A lysine on one strand of the target, a DUF2187 domain-containing protein from Bacillales, met the starting antibody Fv in three ways: through a salt bridge, a backbone hydrogen bond and packing against a phenylalanine. Around it lay hydrophobic strand residues, an arginine and several acidic side chains.

Target sequence: MTEETEKVSKGKKADVGDTISILSGSEKGKKGRVIVVRDNSVIVELGINPKKDEPIKTVISHKRYKVVK

Starting Fv sequence: VH: EVQLQQSGPELVQPGASVKISCKTSGYTFTYLDMHWVKQSHGKSLEWIGGISPYSGKASYKQSFKDKATLTVDKSSSTAYMELNSLTSEDSAVYYCATGFFFYWGQGTLVTVSA VL: DILLTQSPAILSVSPGERVSFSCRASQSVSNNLHWFQQRINGSPRLLIEYASNSQSGIPSRFSGSGSGTDFTLTINSVESEDIADYYCQQEYSSPATFGSGTKLEIK

A model of the two together, with the target as the first chain:
């Protein structure tokens, strides 16, 4: 029986600067750098929009990603 | 923790301009777009516009295009909104908001004297 | 611009009652519909994002549902601290727009 309780030891919640991999939704499979940690989600930067030269940012629920670094 | 601290209330005469500041802390200023929202007394919230502190580029709701000017100062992590040619219809509380509207300033009351 | 119509304008209920707030969009916003609480003299506070994702620190009695054009915020058992105005907001299409609001009163 694995420890399924939650993020007691920091297992699920990323910190600012972490790289995450998106597990579901329209961004599934993409990686992003966490720029803000909110209570139930992170704001991540996925890359630069080449036409606008602006960062691509989105909100990902804590249950929709895994930390990859 | 993220905080947005707005400048204090303004009492101004018709035809004047006002510049409202929104000083940020607790995150890297260039990472999040800043939005400005108007709330007239007894009325709903109305989006005015937004600005990227990364590029300095702003966008506006059409009805505010000739009324509001959004700027940022990266060195002080502060966003600004200037409202020009004030009339009584501009009397409202104005908010700055960021983080996909999760973080809000405390609001700035602008009163245009009759 | 996408119009968000909130109904009713005023909800007046007793403590412990279940209440629902309606928000209808003039065109589909998918799930890009969010709910805010604003107490008197306070700033708006994000309660629910993306139709149903409750923010941490929001009492469990609050929930959101819906997609497309028809959205609902529900308080299962209203408490006196819930006296506030409630707004829906969409970010599906620029410009972002807010609903006209529903005022919750406790009898």
């Amino acid at each position: 029986m694995t420890e399924e309780t939650e993020k007691v030891s920091k297992g699920k919640k990323a910190d600012v600067g972490d790289t995450i991999s998106i597990l579901s939704g329209s961004e599934k499979g993409k990686k992003g750098r966490v720029i803000v940690v909110r209570d139930n989600s992170v704001i991540v930067e996925l890359g630069i929009n080449p036409k606008k030269d602006e960062p691509i940012k989105t909100v990902i629920s804590h249950k929709r990603y895994k930390v990859v670094k | 923790e993220v905080q947005l601290q707005q400048s204090g209330p303004e009492l101004v005469q018709p035809g004047a301009s006002v510049k409202i500041s929104c000083k940020t802390s607790g995150y890297t200023f260039t990472y999040l777009d800043m939005h400005w929202v108007k709330q007239s007394h007894g009325k709903s919230l109305e989006w005015i516009g937004g600005i990227s502190p990364y590029s300095g580029k702003a966008s506006y709701k059409q009805s505010f295009k000739d009324k509001a000017t959004l700027t940022v100062d990266k060195s002080s992590s502060t966003a600004y909104m200037e409202l020009n040619s004030l009339t009584s219809e501009d009397s409202a509380v104005y908010y700055c908001a960021t983080g996909f509207f999760f973080y809000w300033g405390q609001g700035t009351l602008v009163t245009v004297s009759a | 611009d996408i119009l968000l119509t909130q109904s009713p304008a005023i909800l007046s209920v007793s403590p412990g009652e279940r209440v629902s707030f309606s928000c209808r969009a003039s065109q589909s916003v998918s799930n890009n519909l969010h709910w805010f609480q604003q107490r008197i003299n306070g700033s708006p506070r994000l309660l629910i994002e993306y139709a149903s994702n409750s923010q941490s620190g929001i009492p469990s009695r609050f929930s959101g549902s819906g997609s497309g054009t028809d959205f609902t915020l529900t308080i299962n058992s209203v408490e006196s601290e819930d006296i506030a105005d409630y707004y829906c907001q969409q970010e599906y299409s620029s410009p972002a727009t807010f609903g006209s609001g529903t005022k919750l009163e406790i009898k």

All structures and effects on binding described here were computed predictions, not measurements. Residues are numbered sequentially along each chain.

In the starting design, that lysine, target Lys57, was engaged by heavy-chain Tyr31, Asp33 and Phe100. Heavy-chain Ser52 and Ser55 hydrogen-bonded to target Glu54, while light-chain Glu49 formed a salt bridge with target Arg38.

## Heavy-chain Y54G and S55K

With heavy-chain Y54G and S55K in CDR-H2, predicted binding dropped below that of the starting design. Tyr54 had rested against target Pro55, and Ser55 had hydrogen-bonded to target Glu54. The variant could not be placed reliably on the target. Loss of the ring, loss of the short hydroxyl side chain, or both may have been responsible.

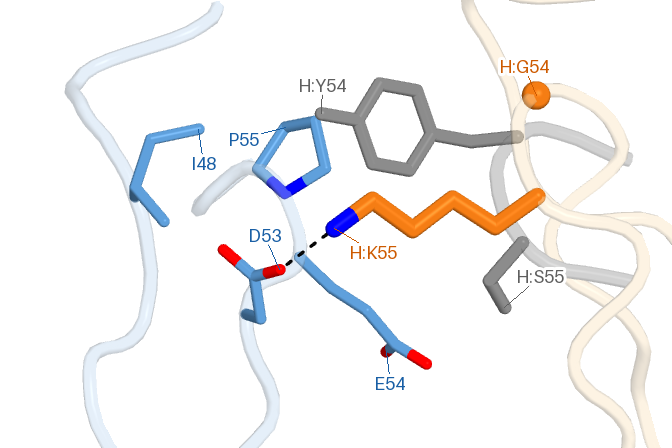
Heavy-chain Y54G and S55K near target Glu54 and Pro55, with old side chains in gray, new ones in orange and target residues in blue. These views use one predicted model apiece and draw its polar contacts as dashes; the discussion ignores those that don't recur across predictions.

## Heavy-chain D33G

For heavy-chain D33G, the computed verdict was weaker binding than in the starting design. Glycine removed the CDR-H1 carboxylate that had paired with target Lys57, and no dependable binding mode emerged. The salt bridge probably helped to anchor the loop, although glycine's flexibility may also have mattered.

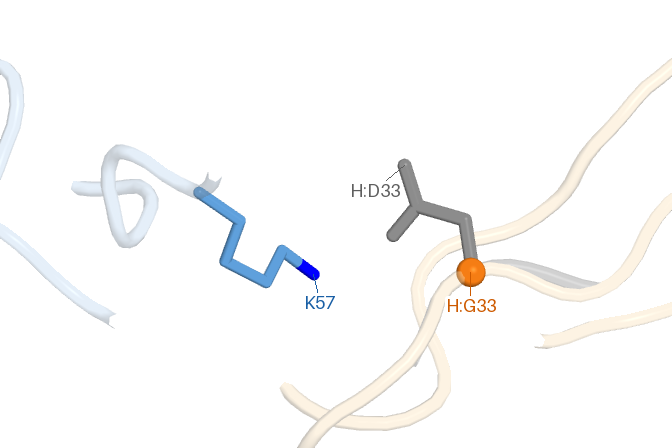
Heavy-chain D33G beside target Lys57, with the variant superimposed on the earlier design's pose.

## Heavy-chain S55R and Y103F

By the model's reckoning, the variant with heavy-chain S55R and Y103F was a weaker binder than the starting design. Ser55 had bonded to target Glu54, whereas Tyr103 in CDR-H3 had only grazed target Val36, Val37 and Arg38. The variant's orientation was uncertain. A long cation at position 55 had again brought no evident benefit beside the glutamate, though neither lysine nor arginine was tested alone.

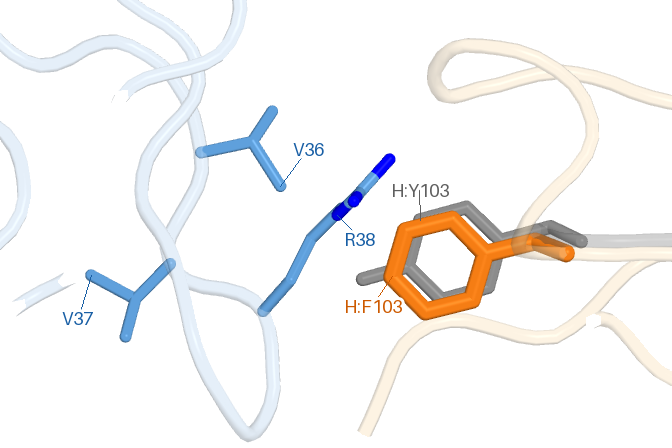
Heavy-chain Y103F near target Val36, Val37 and Arg38.

## Heavy-chain S52T and Y103F

Computational scoring placed heavy-chain S52T with Y103F below the starting design. Threonine retained a hydroxyl like the one Ser52 had offered target Glu54, but added a methyl group that might have disturbed the bond. Without a trustworthy structure, this remained conjecture, and the hydroxyl removed at position 103 could equally have been the cause.

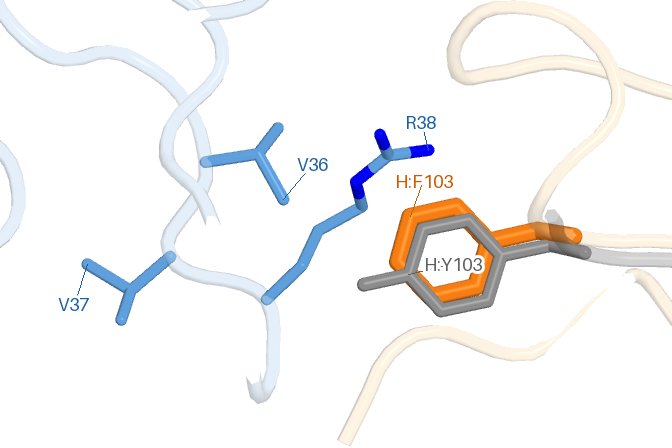
Target Val36, Val37 and Arg38 around heavy-chain Y103F.

## Heavy-chain Y103V

Given heavy-chain Y103V alone, predicted binding rose sharply, and this variant became the best design so far. Valine made no persistent target contact, so the gain appeared to be indirect. Heavy-chain Phe102 now reached target Ile43 and light-chain Ser56 hydrogen-bonded to target Asp39, although the backbone bond from heavy-chain Gly99 to target Arg38 disappeared. Replacing an aromatic ring with a smaller, branched side chain may have let CDR-H3 settle more favorably.

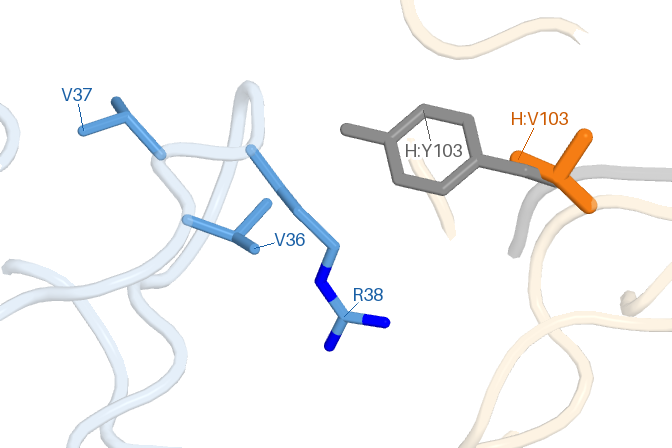
Heavy-chain Y103V with target Val36, Val37 and Arg38.

## Heavy-chain S52R and F102W

The prediction for heavy-chain S52R with F102W was weaker binding than in the best design so far. Arg52 formed a salt bridge with target Glu54, while Trp102 kept target Arg38 but exchanged Ile43 for Val36. Elsewhere, heavy-chain Asp33 lost target Lys57, heavy-chain Tyr54 left target Pro55, and heavy-chain Tyr31 lost a hydrogen bond it had by then formed with target Arg33. The added bulk seemingly cost more than the new ion pair returned.

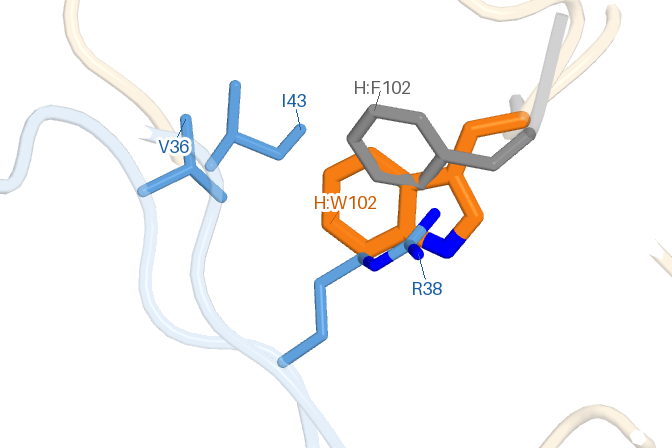
Heavy-chain F102W among target Val36, Arg38 and Ile43.

## Heavy-chain L32E and F100I

The model judged the variant with heavy-chain L32E and F100I a far weaker binder than the best design so far. Leu32 had lain against target Val36 and Ile43, and Phe100 had spanned target Ile43, Lys57, Thr58 and Val59. No reliable complex was obtained. A carboxylate would be costly to bury on this nonpolar patch, and isoleucine lacks the ring's broad face, so either substitution could have been damaging.

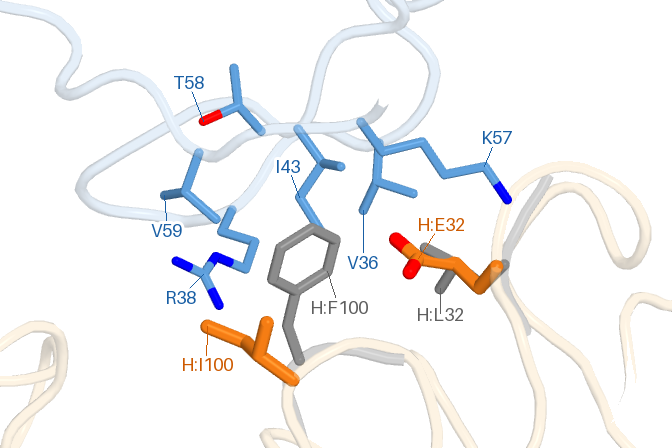
Heavy-chain L32E and F100I, superimposed on the earlier design's pose, near target Val36, Ile43, Lys57 and Val59.

## Heavy-chain Y31L and F102Y

Heavy-chain Y31L with F102Y ranked far below the best design so far in computed binding. Leu31 preserved the packing with target Ile35 and the backbone bond to target Lys57, but had no hydroxyl for target Arg33. Tyr102 still met target Arg38 and Ile43. The missing hydrogen bond, or a new hydroxyl near nonpolar surface, may have contributed, but the contacts hardly explained so large a fall.

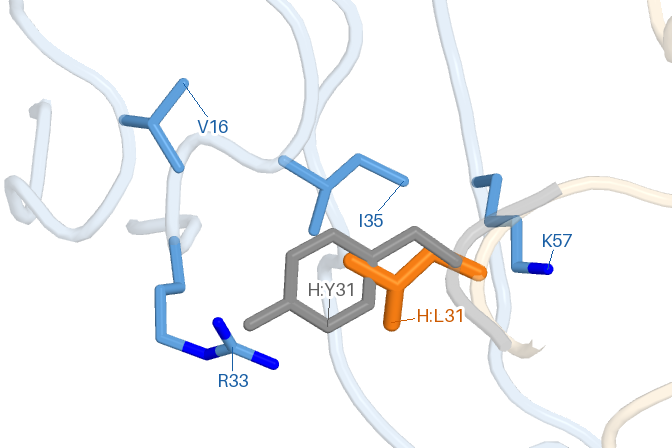
Heavy-chain Y31L near target Arg33, Ile35 and Lys57.

## Heavy-chain M34I and light-chain S54Y

With heavy-chain M34I and light-chain S54Y, modelled binding rose, and both substitutions joined Y103V in the best design so far. Neither residue at heavy-chain position 34 held a lasting target contact. Light-chain Ser54 had made a backbone hydrogen bond to target Asn40, which the tyrosine merely brushed in this structure. The contacts therefore left the gain unexplained.

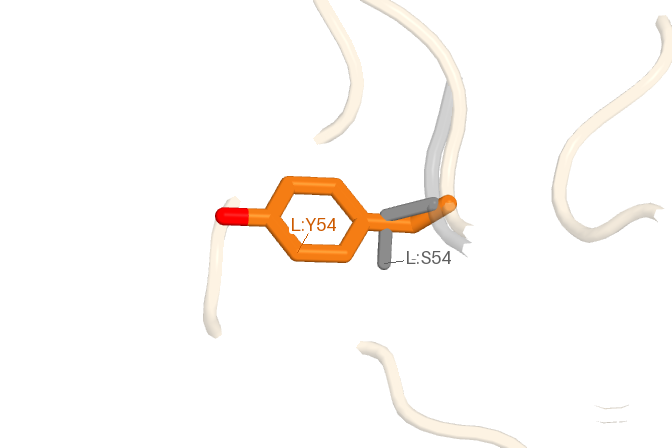
Light-chain S54Y, with no target residue near enough to be drawn.

## Heavy-chain F100W and light-chain S56K

For heavy-chain F100W with light-chain S56K, the computed verdict was much weaker binding than in the best design so far. Phe100 had nestled among target Ile43, Lys57, Thr58 and Val59, and Ser56 had hydrogen-bonded to target Asp39. The variant had no well-defined placement. Tryptophan may have been too large for its site, or lysine too long to reproduce serine's close contact despite its complementary charge.

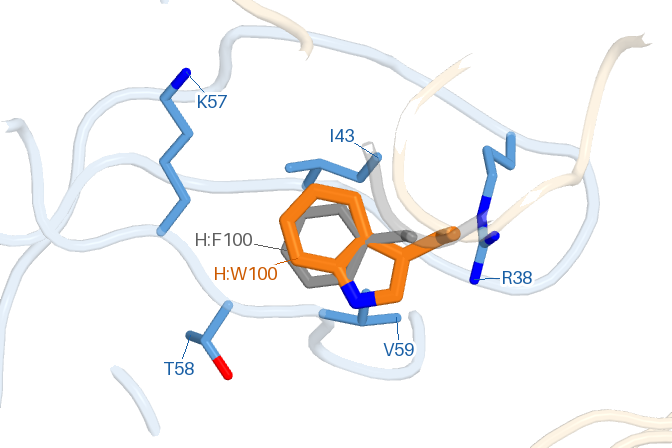
Heavy-chain F100W among target Ile43, Lys57, Thr58 and Val59.

## Heavy-chain D33A and S52N

According to the model, heavy-chain D33A with S52N gave a far weaker binder than the best design so far. Alanine could not sustain the salt bridge to target Lys57, and asparagine changed the reach of the side chain that had bonded to target Glu54. The binding geometry was unresolved, but the result agreed with D33G in suggesting a need for the aspartate.

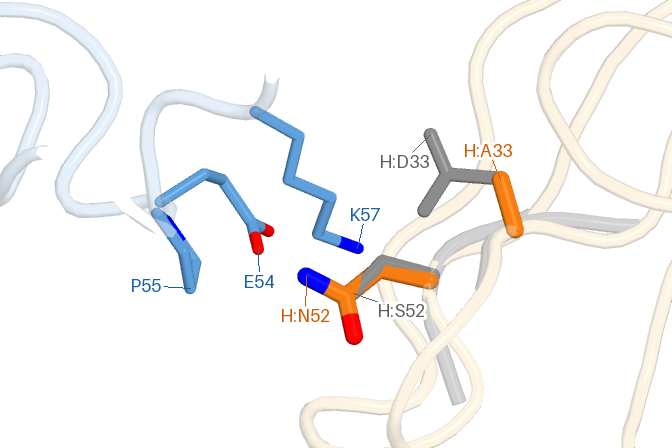
Heavy-chain D33A and S52N, superimposed on the earlier design's pose, near target Glu54, Pro55 and Lys57.

## Light-chain S30G and Q55A

Scoring put light-chain S30G with Q55A above the best design so far in predicted binding, and both were carried forward. Position 30 made no stable target contact before or after. Gln55 had skimmed target Arg38 and Asn40, and alanine skimmed only Asn40. Neighboring light-chain Ser56 shifted its hydrogen bond to the backbone of target Asp39, perhaps reflecting a better seating of CDR-L2, though neither substitution could be credited alone.

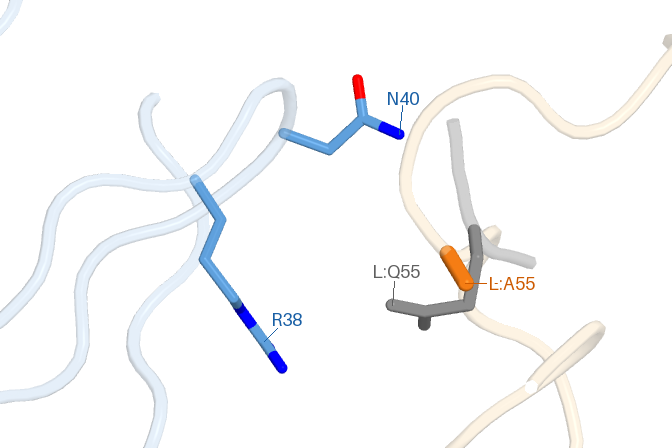
Light-chain Q55A near target Arg38 and Asn40.

## Heavy-chain P53T

Given heavy-chain P53T, predicted binding stayed about level with the best design so far, and proline was retained. Neither side chain engaged the target consistently, which suggested some tolerance at this CDR-H2 position even though both its neighbors belonged to the interface.

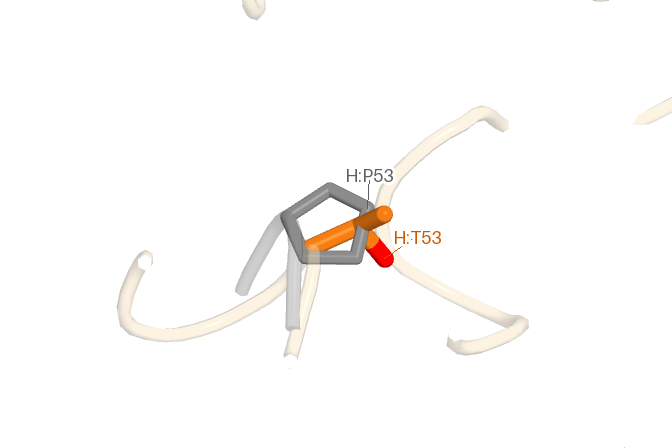
Heavy-chain P53T, with no target residue close enough to appear.

## Heavy-chain V103Y and light-chain Y54S

The prediction for the two reversions, heavy-chain V103Y and light-chain Y54S, was weaker binding than in the best design so far. Tyr103 again made only marginal contact, with target Val36 and Arg38. At light-chain position 54, tyrosine by now made the backbone bond to target Asn40, and serine did too. Heavy-chain Leu32 and Phe102 even gained packing, with target Ile43 and Val59 respectively. The contacts did not account for the decline, but it was consistent with the earlier benefit of Val103.

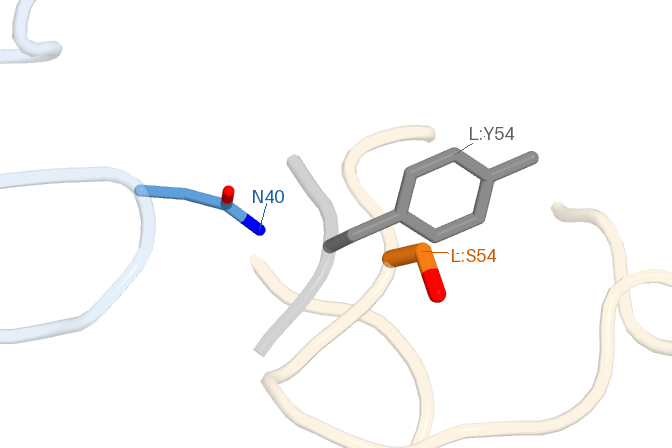
Light-chain Y54S beside target Asn40.

## Heavy-chain Y31M and light-chain S56L

By the model's estimate, heavy-chain Y31M with light-chain S56L produced a far weaker binder than the best design so far. Met31 lay against target Ile35, Glu45 and Pro55 but lacked the hydrogen bonds to Arg33 and Lys57. Leu56 touched target Arg38 and Asp39 without bonding to the latter's backbone. Heavy-chain Val2 and Tyr54 gained packing, while heavy-chain Leu32 lost target Val36, and light-chain Tyr50 and Tyr54 lost target Val59 and Asn40, respectively. The new packing apparently could not replace the specific interactions given up.

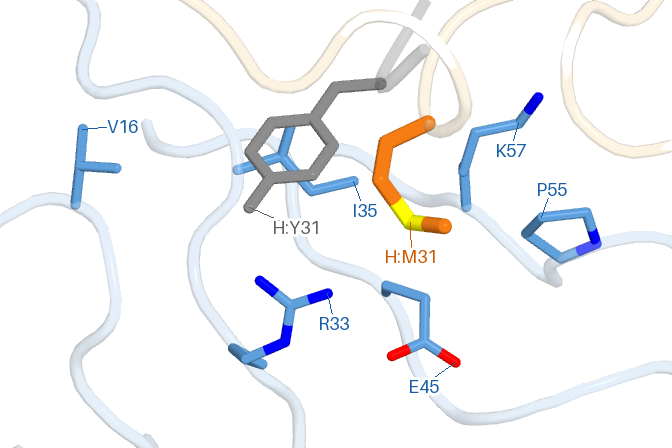
Heavy-chain Y31M among target Arg33, Ile35, Glu45, Pro55 and Lys57.

## The final design and the preferences of the site

The best design overall carried heavy-chain M34I and Y103V with light-chain S30G, S54Y and Q55A. It was predicted to bind far better than the starting design, through a confidently modelled interface.

Final Fv sequence: VH: EVQLQQSGPELVQPGASVKISCKTSGYTFTYLDIHWVKQSHGKSLEWIGGISPYSGKASYKQSFKDKATLTVDKSSSTAYMELNSLTSEDSAVYYCATGFFFVWGQGTLVTVSA VL: DILLTQSPAILSVSPGERVSFSCRASQSVGNNLHWFQQRINGSPRLLIEYASNYASGIPSRFSGSGSGTDFTLTINSVESEDIADYYCQQEYSSPATFGSGTKLEIK

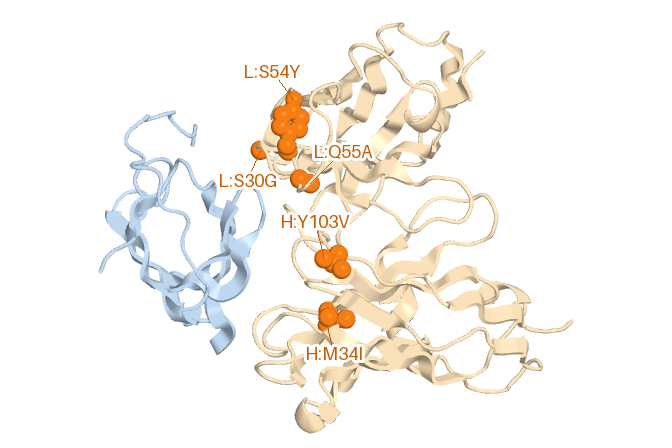
The final complex, with the target in pale blue, the binder in pale orange and side chains that differ from the start as orange spheres.

The predictions favored a hydrophobic center in which heavy-chain Leu32, Phe100 and Phe102 and light-chain Tyr50 covered target Val36, Ile43 and Val59. Acidic residues complemented the target's cations: heavy-chain Asp33 paired with Lys57, and light-chain Glu49, which was never varied, with Arg38. Around them, the favored designs kept tyrosines at heavy-chain positions 31 and 54, facing target Arg33 and Pro55. They also kept small hydroxyl side chains, heavy-chain Ser52 and Ser55 for target Glu54 and light-chain Ser56 for target Asp39.

The predictions disfavored removing heavy-chain Asp33. They also went against charging the hydrophobic center, resizing its phenylalanines, replacing those tyrosines or enlarging those serines, although this evidence came from paired substitutions. Predicted gains arose where side chains made little direct contact, most clearly with valine at heavy-chain position 103, so the favored approach was to preserve the contacting side chains and adjust the residues around them.